Nanobody variants against a Sinorhizobium aldehyde-activating protein

The target was an aldehyde-activating protein from Sinorhizobium.

Target sequence: MVMIAGGCLCGAVRYECEGDPDCSLVCYCRDCQRASGSGHVPAMSMPRERVTISGETRSYAAPGGSGKMTVRHFCPTCGSLLFSTPEVIPDFVNIYAGTLDDPSVFKPTWSFFRHSRAPWDRVPDDLPELPVST

Starting nanobody: QVQLAESGGGLVQPGGSLRLSCSASGGGFLSSVMGWYRQAPGKQRELVASIFAFFDITFNYADSVKGRFTISRDNVEKRVYLEMNNLKPEDTAVYYCNARIHNDDYWGQGTQVTVSS

Predicted structure:
């Protein structure tokens, strides 16, 4: 069984995931940019039942394009944005790959919302765009 | 491993409507990219519509079906639907349900849609 672990910058919040993620992508949407302070968010989706979280988080809920809520969770001590829990798939957790202990376990297969990409940001040449629209 | 089963195909006159259904069993449905593809005789299989939920719910449609076809999902029953309206002879094809899980594609058996006068 594969174990995937990570946490915030200060170590107060940790998570452990059992097994491989169901989906991994890099999102370039404006909400992800604003929430992270980065040009994009690399994220992987895990069934909630396979994720164990230690430590206290705080959260912020905001509606997405569909009007359904996305709740983003961060460490209240250091501010690290760790994962989100979307209303549309409430049994899943989207782990933000920048918080992984071993970043090499993150293997994205899609880029998402590339049309919202900042001019200074790049999309890897071999990362196809998810064929969906807003 | 996910298994997909399509239903709802048939023969319809131009301008008519059909509703395709795809049931999923096994794991991975809820976070998967689900879609409908079609293949007409002598042609390559092509995307018709896809639906994805990750941060939010999003959709994609082939240009040839925009405004006429609607994809939807039922997460409780683990089903995906394709509502096809204003059908044209060029929509005649075998329609396949697809699930993308961990970079792997899974396919149903296909259901025939025939649009003819």
């Amino acid at each position: 069984m594969v174990m995937i672990a990570g946490g915030c910058l200060c170590g107060a919040v940790r998570y452990e995931c059992e097994g491989d993620p169901d989906c991994s992508l890099v999102c370039y949407c404006r909400d992800c940019q604003r929430a992270s302070g980065s040009g994009h968010v690399p994220a992987m989706s895990m069934p909630r039942e396979r994720v164990t979280i230690s430590g206290e988080t705080r959260s912020y809920a905001a509606p997405g394009g569909s009007g359904k809520m996305t709740v983003r969770h961060f460490c209240p001590t250091c501010g690290s944005l760790l994962f989100s829990t979307p209303e549309v798939i409430p049994d899943f957790v989207n782990i933000y790959a920048g918080t992984l202990d071993d970043p090499s376990v993150f293997k994205p297969t899609w880029s998402f919302f590339r049309h919202s990409r900042a001019p200074w940001d790049r999309v890897p040449d071999d990362l196809p765009e998810l064929p969906v629209s807003t | 491993q996910v298994q997909l089963a399509e239903s709802g195909g048939g023969l319809v006159q131009p301008g008519g409507s059909l509703r395709l259904s795809c049931s999923a069993s096994g794991g991975g449905f809820l976070s998967s990219v689900m879609g409908w593809y079609r293949q007409a005789p002598g042609k390559q299989r092509e995307l018709v519509a896809s639906i994805f939920a990750f941060f939010d719910i999003t959709f994609n449609y082939a240009d040839s079906v925009k405004g006429r076809f609607t994809i939807s999902r039922d997460n409780v029953e683990k089903r995906v639907y394709l509502e096809m309206n204003n059908l044209k002879p060029e929509d005649t094809a075998v329609y396949y349900c697809n699930a993308r899980i961990h970079n792997d594609d899974y396919w149903g058996q296909g259901t025939q849609v025939t649009v003819s006068s």

With each chain numbered sequentially, the site covered target strand residues C23, L25, A43, N94 and F112, along with loops carrying G64 to S66, V88 and L130 to S133. The nanobody engaged it mainly through CDR2. All structures and binding outcomes here were computed, and none was measured.

1. Mutant F55G/D56S/H102F was predicted to be strongly affinity-lowering. In the baseline, binder F55 lay against target C27, C32, A43 and Y96, while binder D56 hydrogen-bonded to target G65 and S66. The mutant could not be placed reliably, and no single mutation could be blamed.

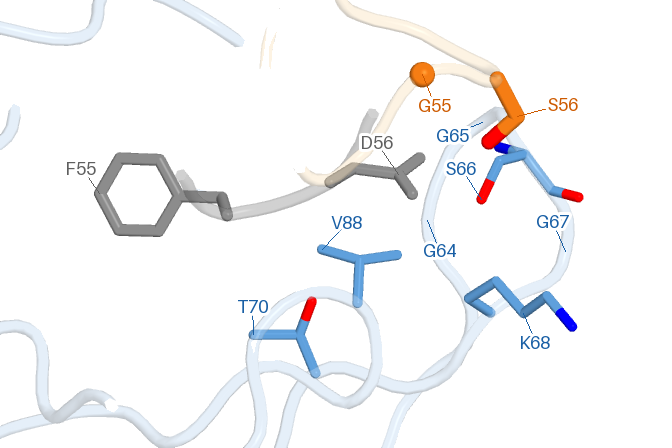
F55G/D56S overlaid on the baseline pose near target G65, S66 and T70, with old side chains gray, new ones orange and target residues blue. The close-ups each come from a single predicted structure, whose polar contacts are dashed; the discussion ignores those that don't recur across predictions.

2. Relative to the baseline, F55N lowered predicted affinity. No dependable pose emerged, but a small amide presumably could not replace the ring's packing in this background.

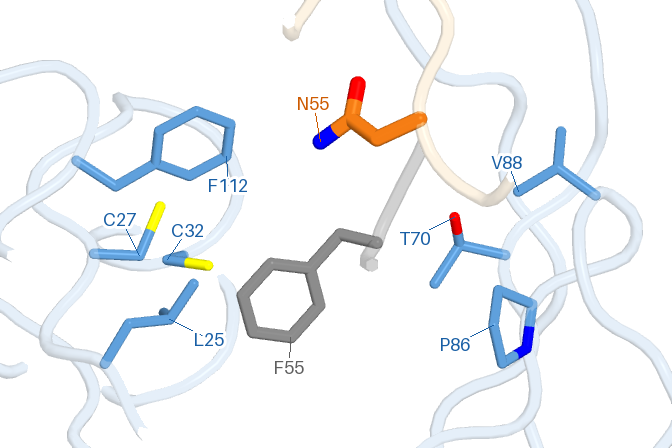
F55N overlaid on the baseline pose near target C27, C32 and T70.

3. For F55N/D56P/F59T/R100Q, modelled affinity declined. Besides losing the ring, the binder gave up D56's carboxylate and R100, which had rested on target W110. The pose was again too uncertain to interpret.

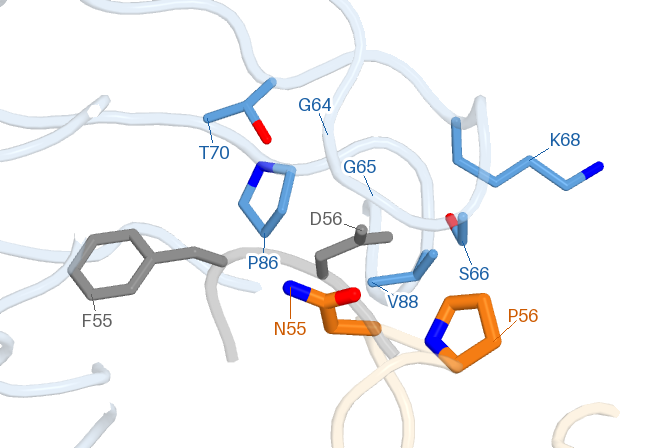
F55N/D56P overlaid on the baseline pose near target G65, S66 and T70.

4. Introduced into the baseline, G28S/F55N/T58V tightened predicted binding and was carried forward. Binder N55 kept the backbone hydrogen bond to target T70 and added bonds to target S84 and N94. Binder V58, like the threonine, touched target F112 and V132, while binder S28 had no consistent partner. Since F55N alone had lost ground, one or both companions apparently made the difference, perhaps because valine better suited its nonpolar neighbours.

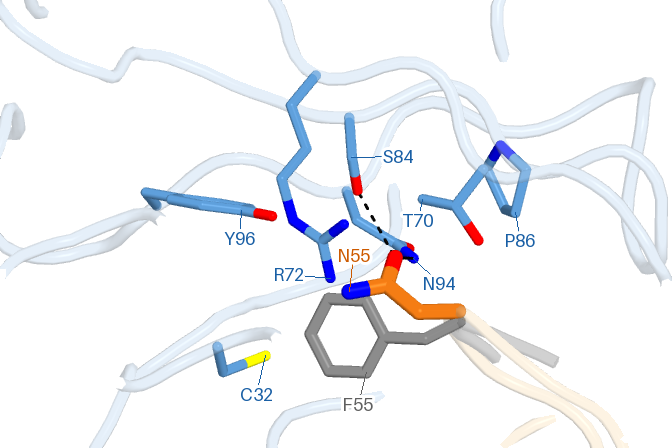
F55N with target T70, S84 and N94.

5. Next came S31A: predicted affinity improved, making this the baseline. Alanine retained the contact with target C23 and the backbone bond to target W110, but dropped serine's hydrogen bond to target D22. That bond seemed dispensable, though the contacts did not explain the gain.

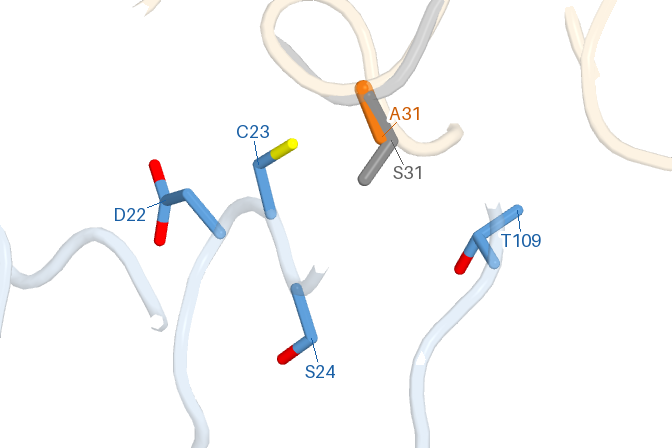
S31A with target D22 and C23.

6. Mutant N55Y/D56Y was computed to lower affinity sharply. Binder Y55 reached target C27 and C32 but lost the bonds to target T70, S84 and N94. Binder Y56 bonded to target D31 instead of G65 and S66. Two bulky rings probably fitted this polar network poorly.

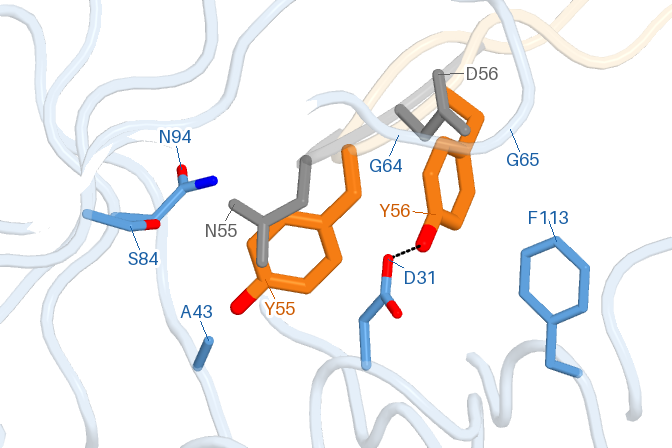
N55Y/D56Y with target D31, G65, S84 and N94.

7. Against the baseline, F54R greatly reduced predicted affinity. Binder F54 had nestled among target C23, L25, A43, M44, N94 and F112. The mutant gave no trustworthy pose, but burying a charge in that largely hydrophobic pocket was probably costly.

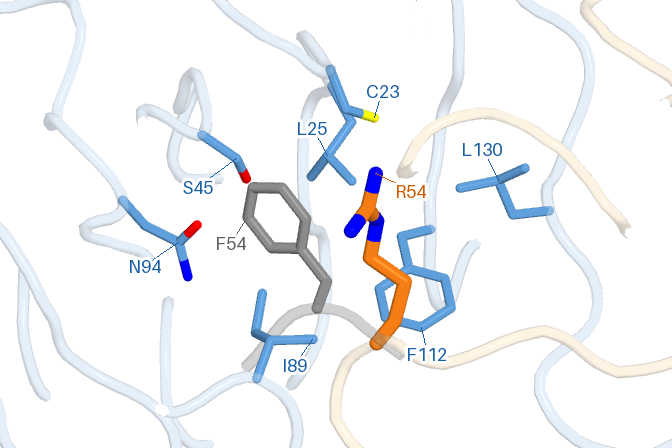
F54R with target C23, L25, N94 and F112.

8. For L30M/I57W/H102N, expected affinity held about steady, and the baseline stayed. Binder M30 kept target F92 while trading D22 and C23 for I89. Binder W57 met target V88 just as isoleucine had, and binder N102 only grazed the surface. The extra bulk at 57 found no new partner.

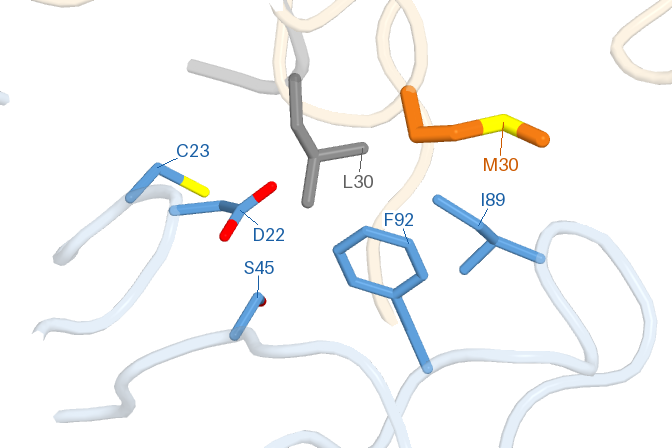
L30M with target C23, I89 and F92.

9. Built into the baseline, F54L/N55M/D56G loosened modelled binding. The pose shifted, with binder L54 keeping only target C23 from the old pocket and leaning on I89 and F92. Binder M55 and G56 made none of their predecessors' hydrogen bonds, so packing and polar contacts suffered together.

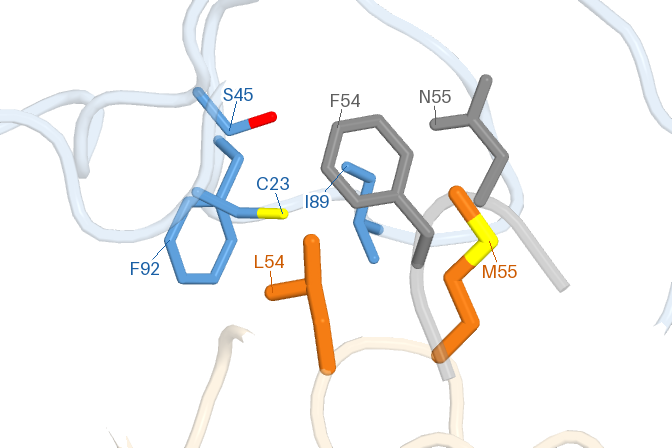
F54L/N55M near target C23, I89 and F92, with the old binder overlaid on the new pose.

10. With A31G/N55L/D56E/I57F, predicted affinity worsened. Binder E56 preserved the bonds to target G65 and S66, binder F57 stayed on target V88, and binder G31 gained a backbone bond to target D22. Binder L55 touched target P86 but lost asparagine's hydrogen bonds, making it a plausible, unproven culprit.

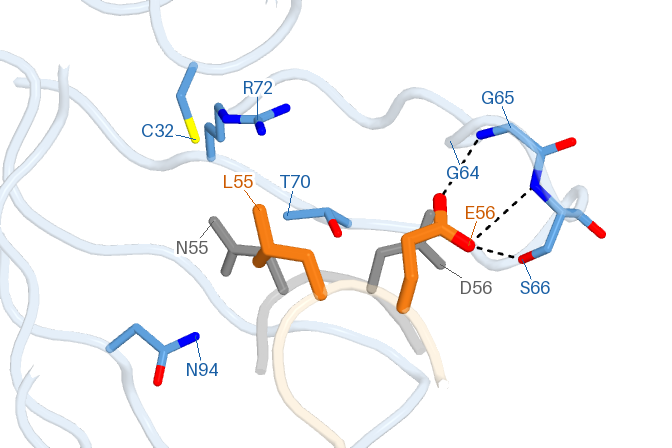
N55L/D56E with target G65, S66, T70 and N94.

11. Mutant S28H/L30I/F54H was modelled as affinity-lowering. Binder H54 hydrogen-bonded to target S45 and N94 but lost contact with target C23, A43, M44 and F112. Binder I30 retained only target F92, and binder H28 made no lasting contact. The new polar bonds apparently did not repay the lost packing.

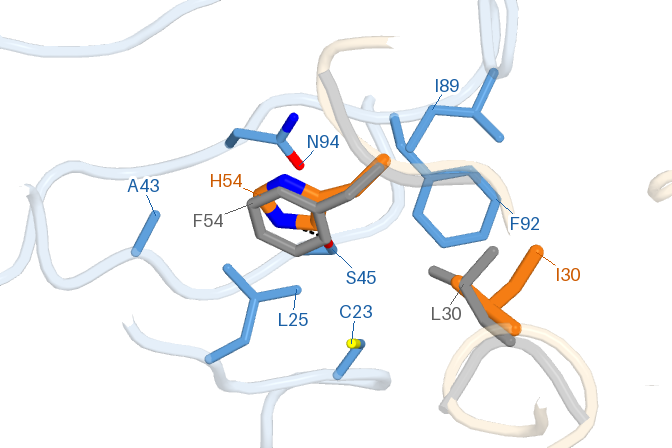
F54H/L30I with target L25, S45, F92 and N94.

12. Compared with the baseline, L30M/D56I lowered predicted affinity steeply. Binder I56 left target G65 and S66 for F112 and F113, and neighbouring binder N55 lost its bonds to target S84 and N94. Binder M30 kept leucine's contacts and had been tolerated in mutant 8, so suspicion fell on removing the carboxylate.

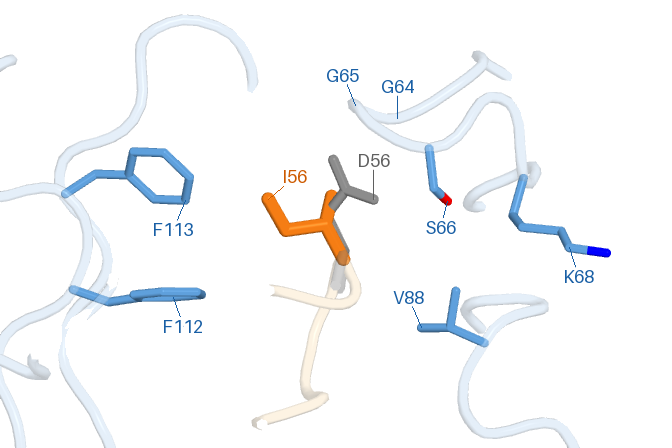
D56I with target G65, S66, F112 and F113.

13. For A31R/F52Q/D56K/I101W, computed affinity declined severely. The binder lost the F52 ring, which had covered target L25, F112 and L130, and its charge at 56 was reversed. Either could have hurt, as could the added bulk elsewhere, but no reliable pose was obtained.

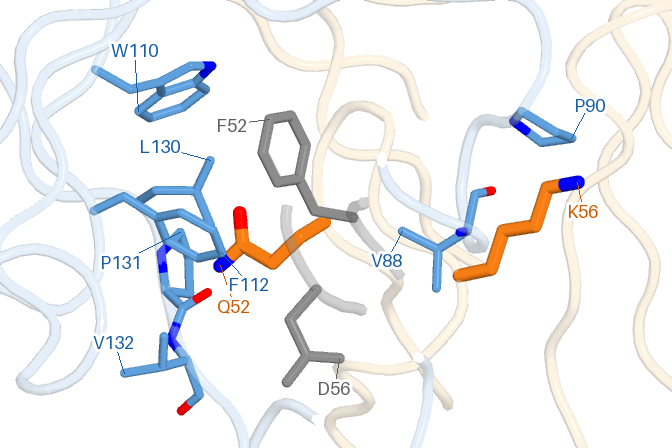
F52Q/D56K overlaid on the baseline pose near target V88, F112 and L130.

14. Engineered into the baseline, V33R/D56E tightened predicted binding and was kept. Binder E56 maintained the bonds to target G65 and S66, whereas binder R33 merely brushed target W110, giving up valine's packing there and on L130 and P131. The pose moved: binder L30 lost its packing, binder S28 bonded to target E49, and binder F29 met target P47 and D91. The gain may have come from this repositioning.

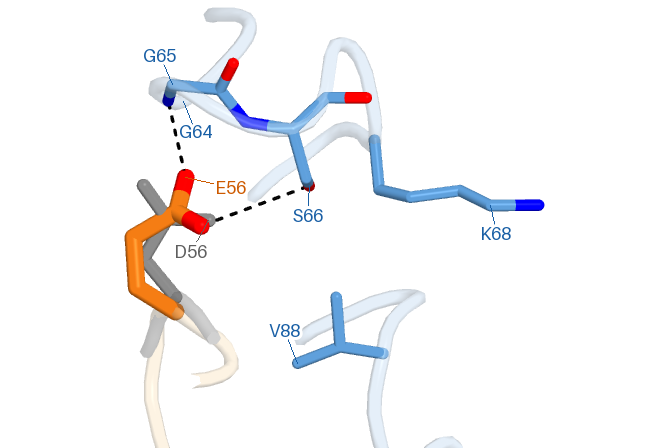
D56E with target G64, G65 and S66.

15. With F29Y/S32N/R33I/H102N, predicted affinity improved, and all four mutations were retained. Binder N32 exchanged bonds to target D22 for one to S45, plus packing on target C23 and F92. Binder Y29 stayed on target P47 and F92, binder I33 remained peripheral, and binder N102 kept the backbone bond to target D22. Binder F54 gained a backbone bond to target N94 as binder N55 lost its bonds to target S84 and N94. The new N32 contacts may have helped, but were not tested separately.

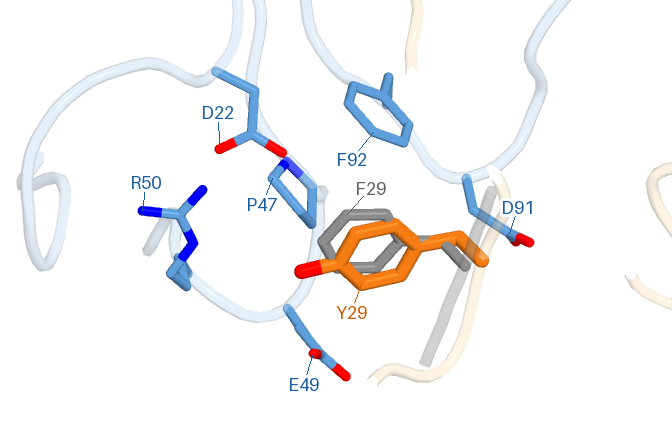
F29Y with target P47, D91 and F92.

Mutant 15 was the best overall, predicted to bind far better than the start. It carried G28S/F29Y/S31A/S32N/V33I/F55N/D56E/T58V/H102N.

Final sequence: QVQLAESGGGLVQPGGSLRLSCSASGGSYLANIMGWYRQAPGKQRELVASIFAFNEIVFNYADSVKGRFTISRDNVEKRVYLEMNNLKPEDTAVYYCNARINNDDYWGQGTQVTVSS

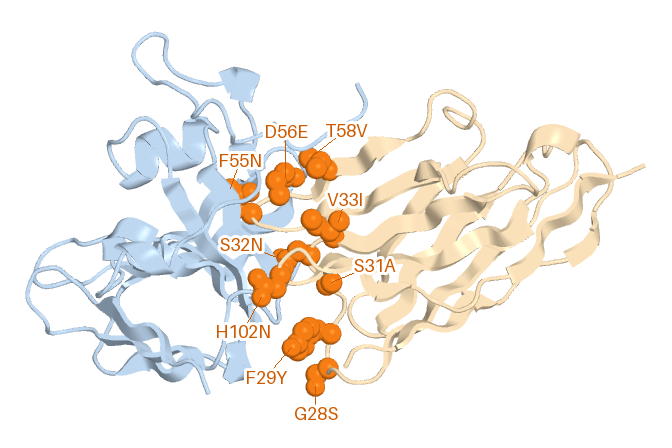
The final complex, with the target pale blue, the binder pale orange and side chains differing from the start as orange spheres.

The predictions favored a hydrophobic CDR2 core, with binder F54 in the pocket around target L25, A43 and M44, and binder F52 and V58 against target F112. Beside it, they favored aspartate or glutamate at binder 56, suited to accepting hydrogen bonds from target G65 and S66, although that position was never changed alone. Asparagine at binder 55 depended on its background. In CDR1, the preferred combination had alanine at 31, with Y29 and N32 against target F92. The changes to avoid were a charged, polar or smaller residue at binder 54, loss of the acid at 56, and paired bulky rings at 55 and 56.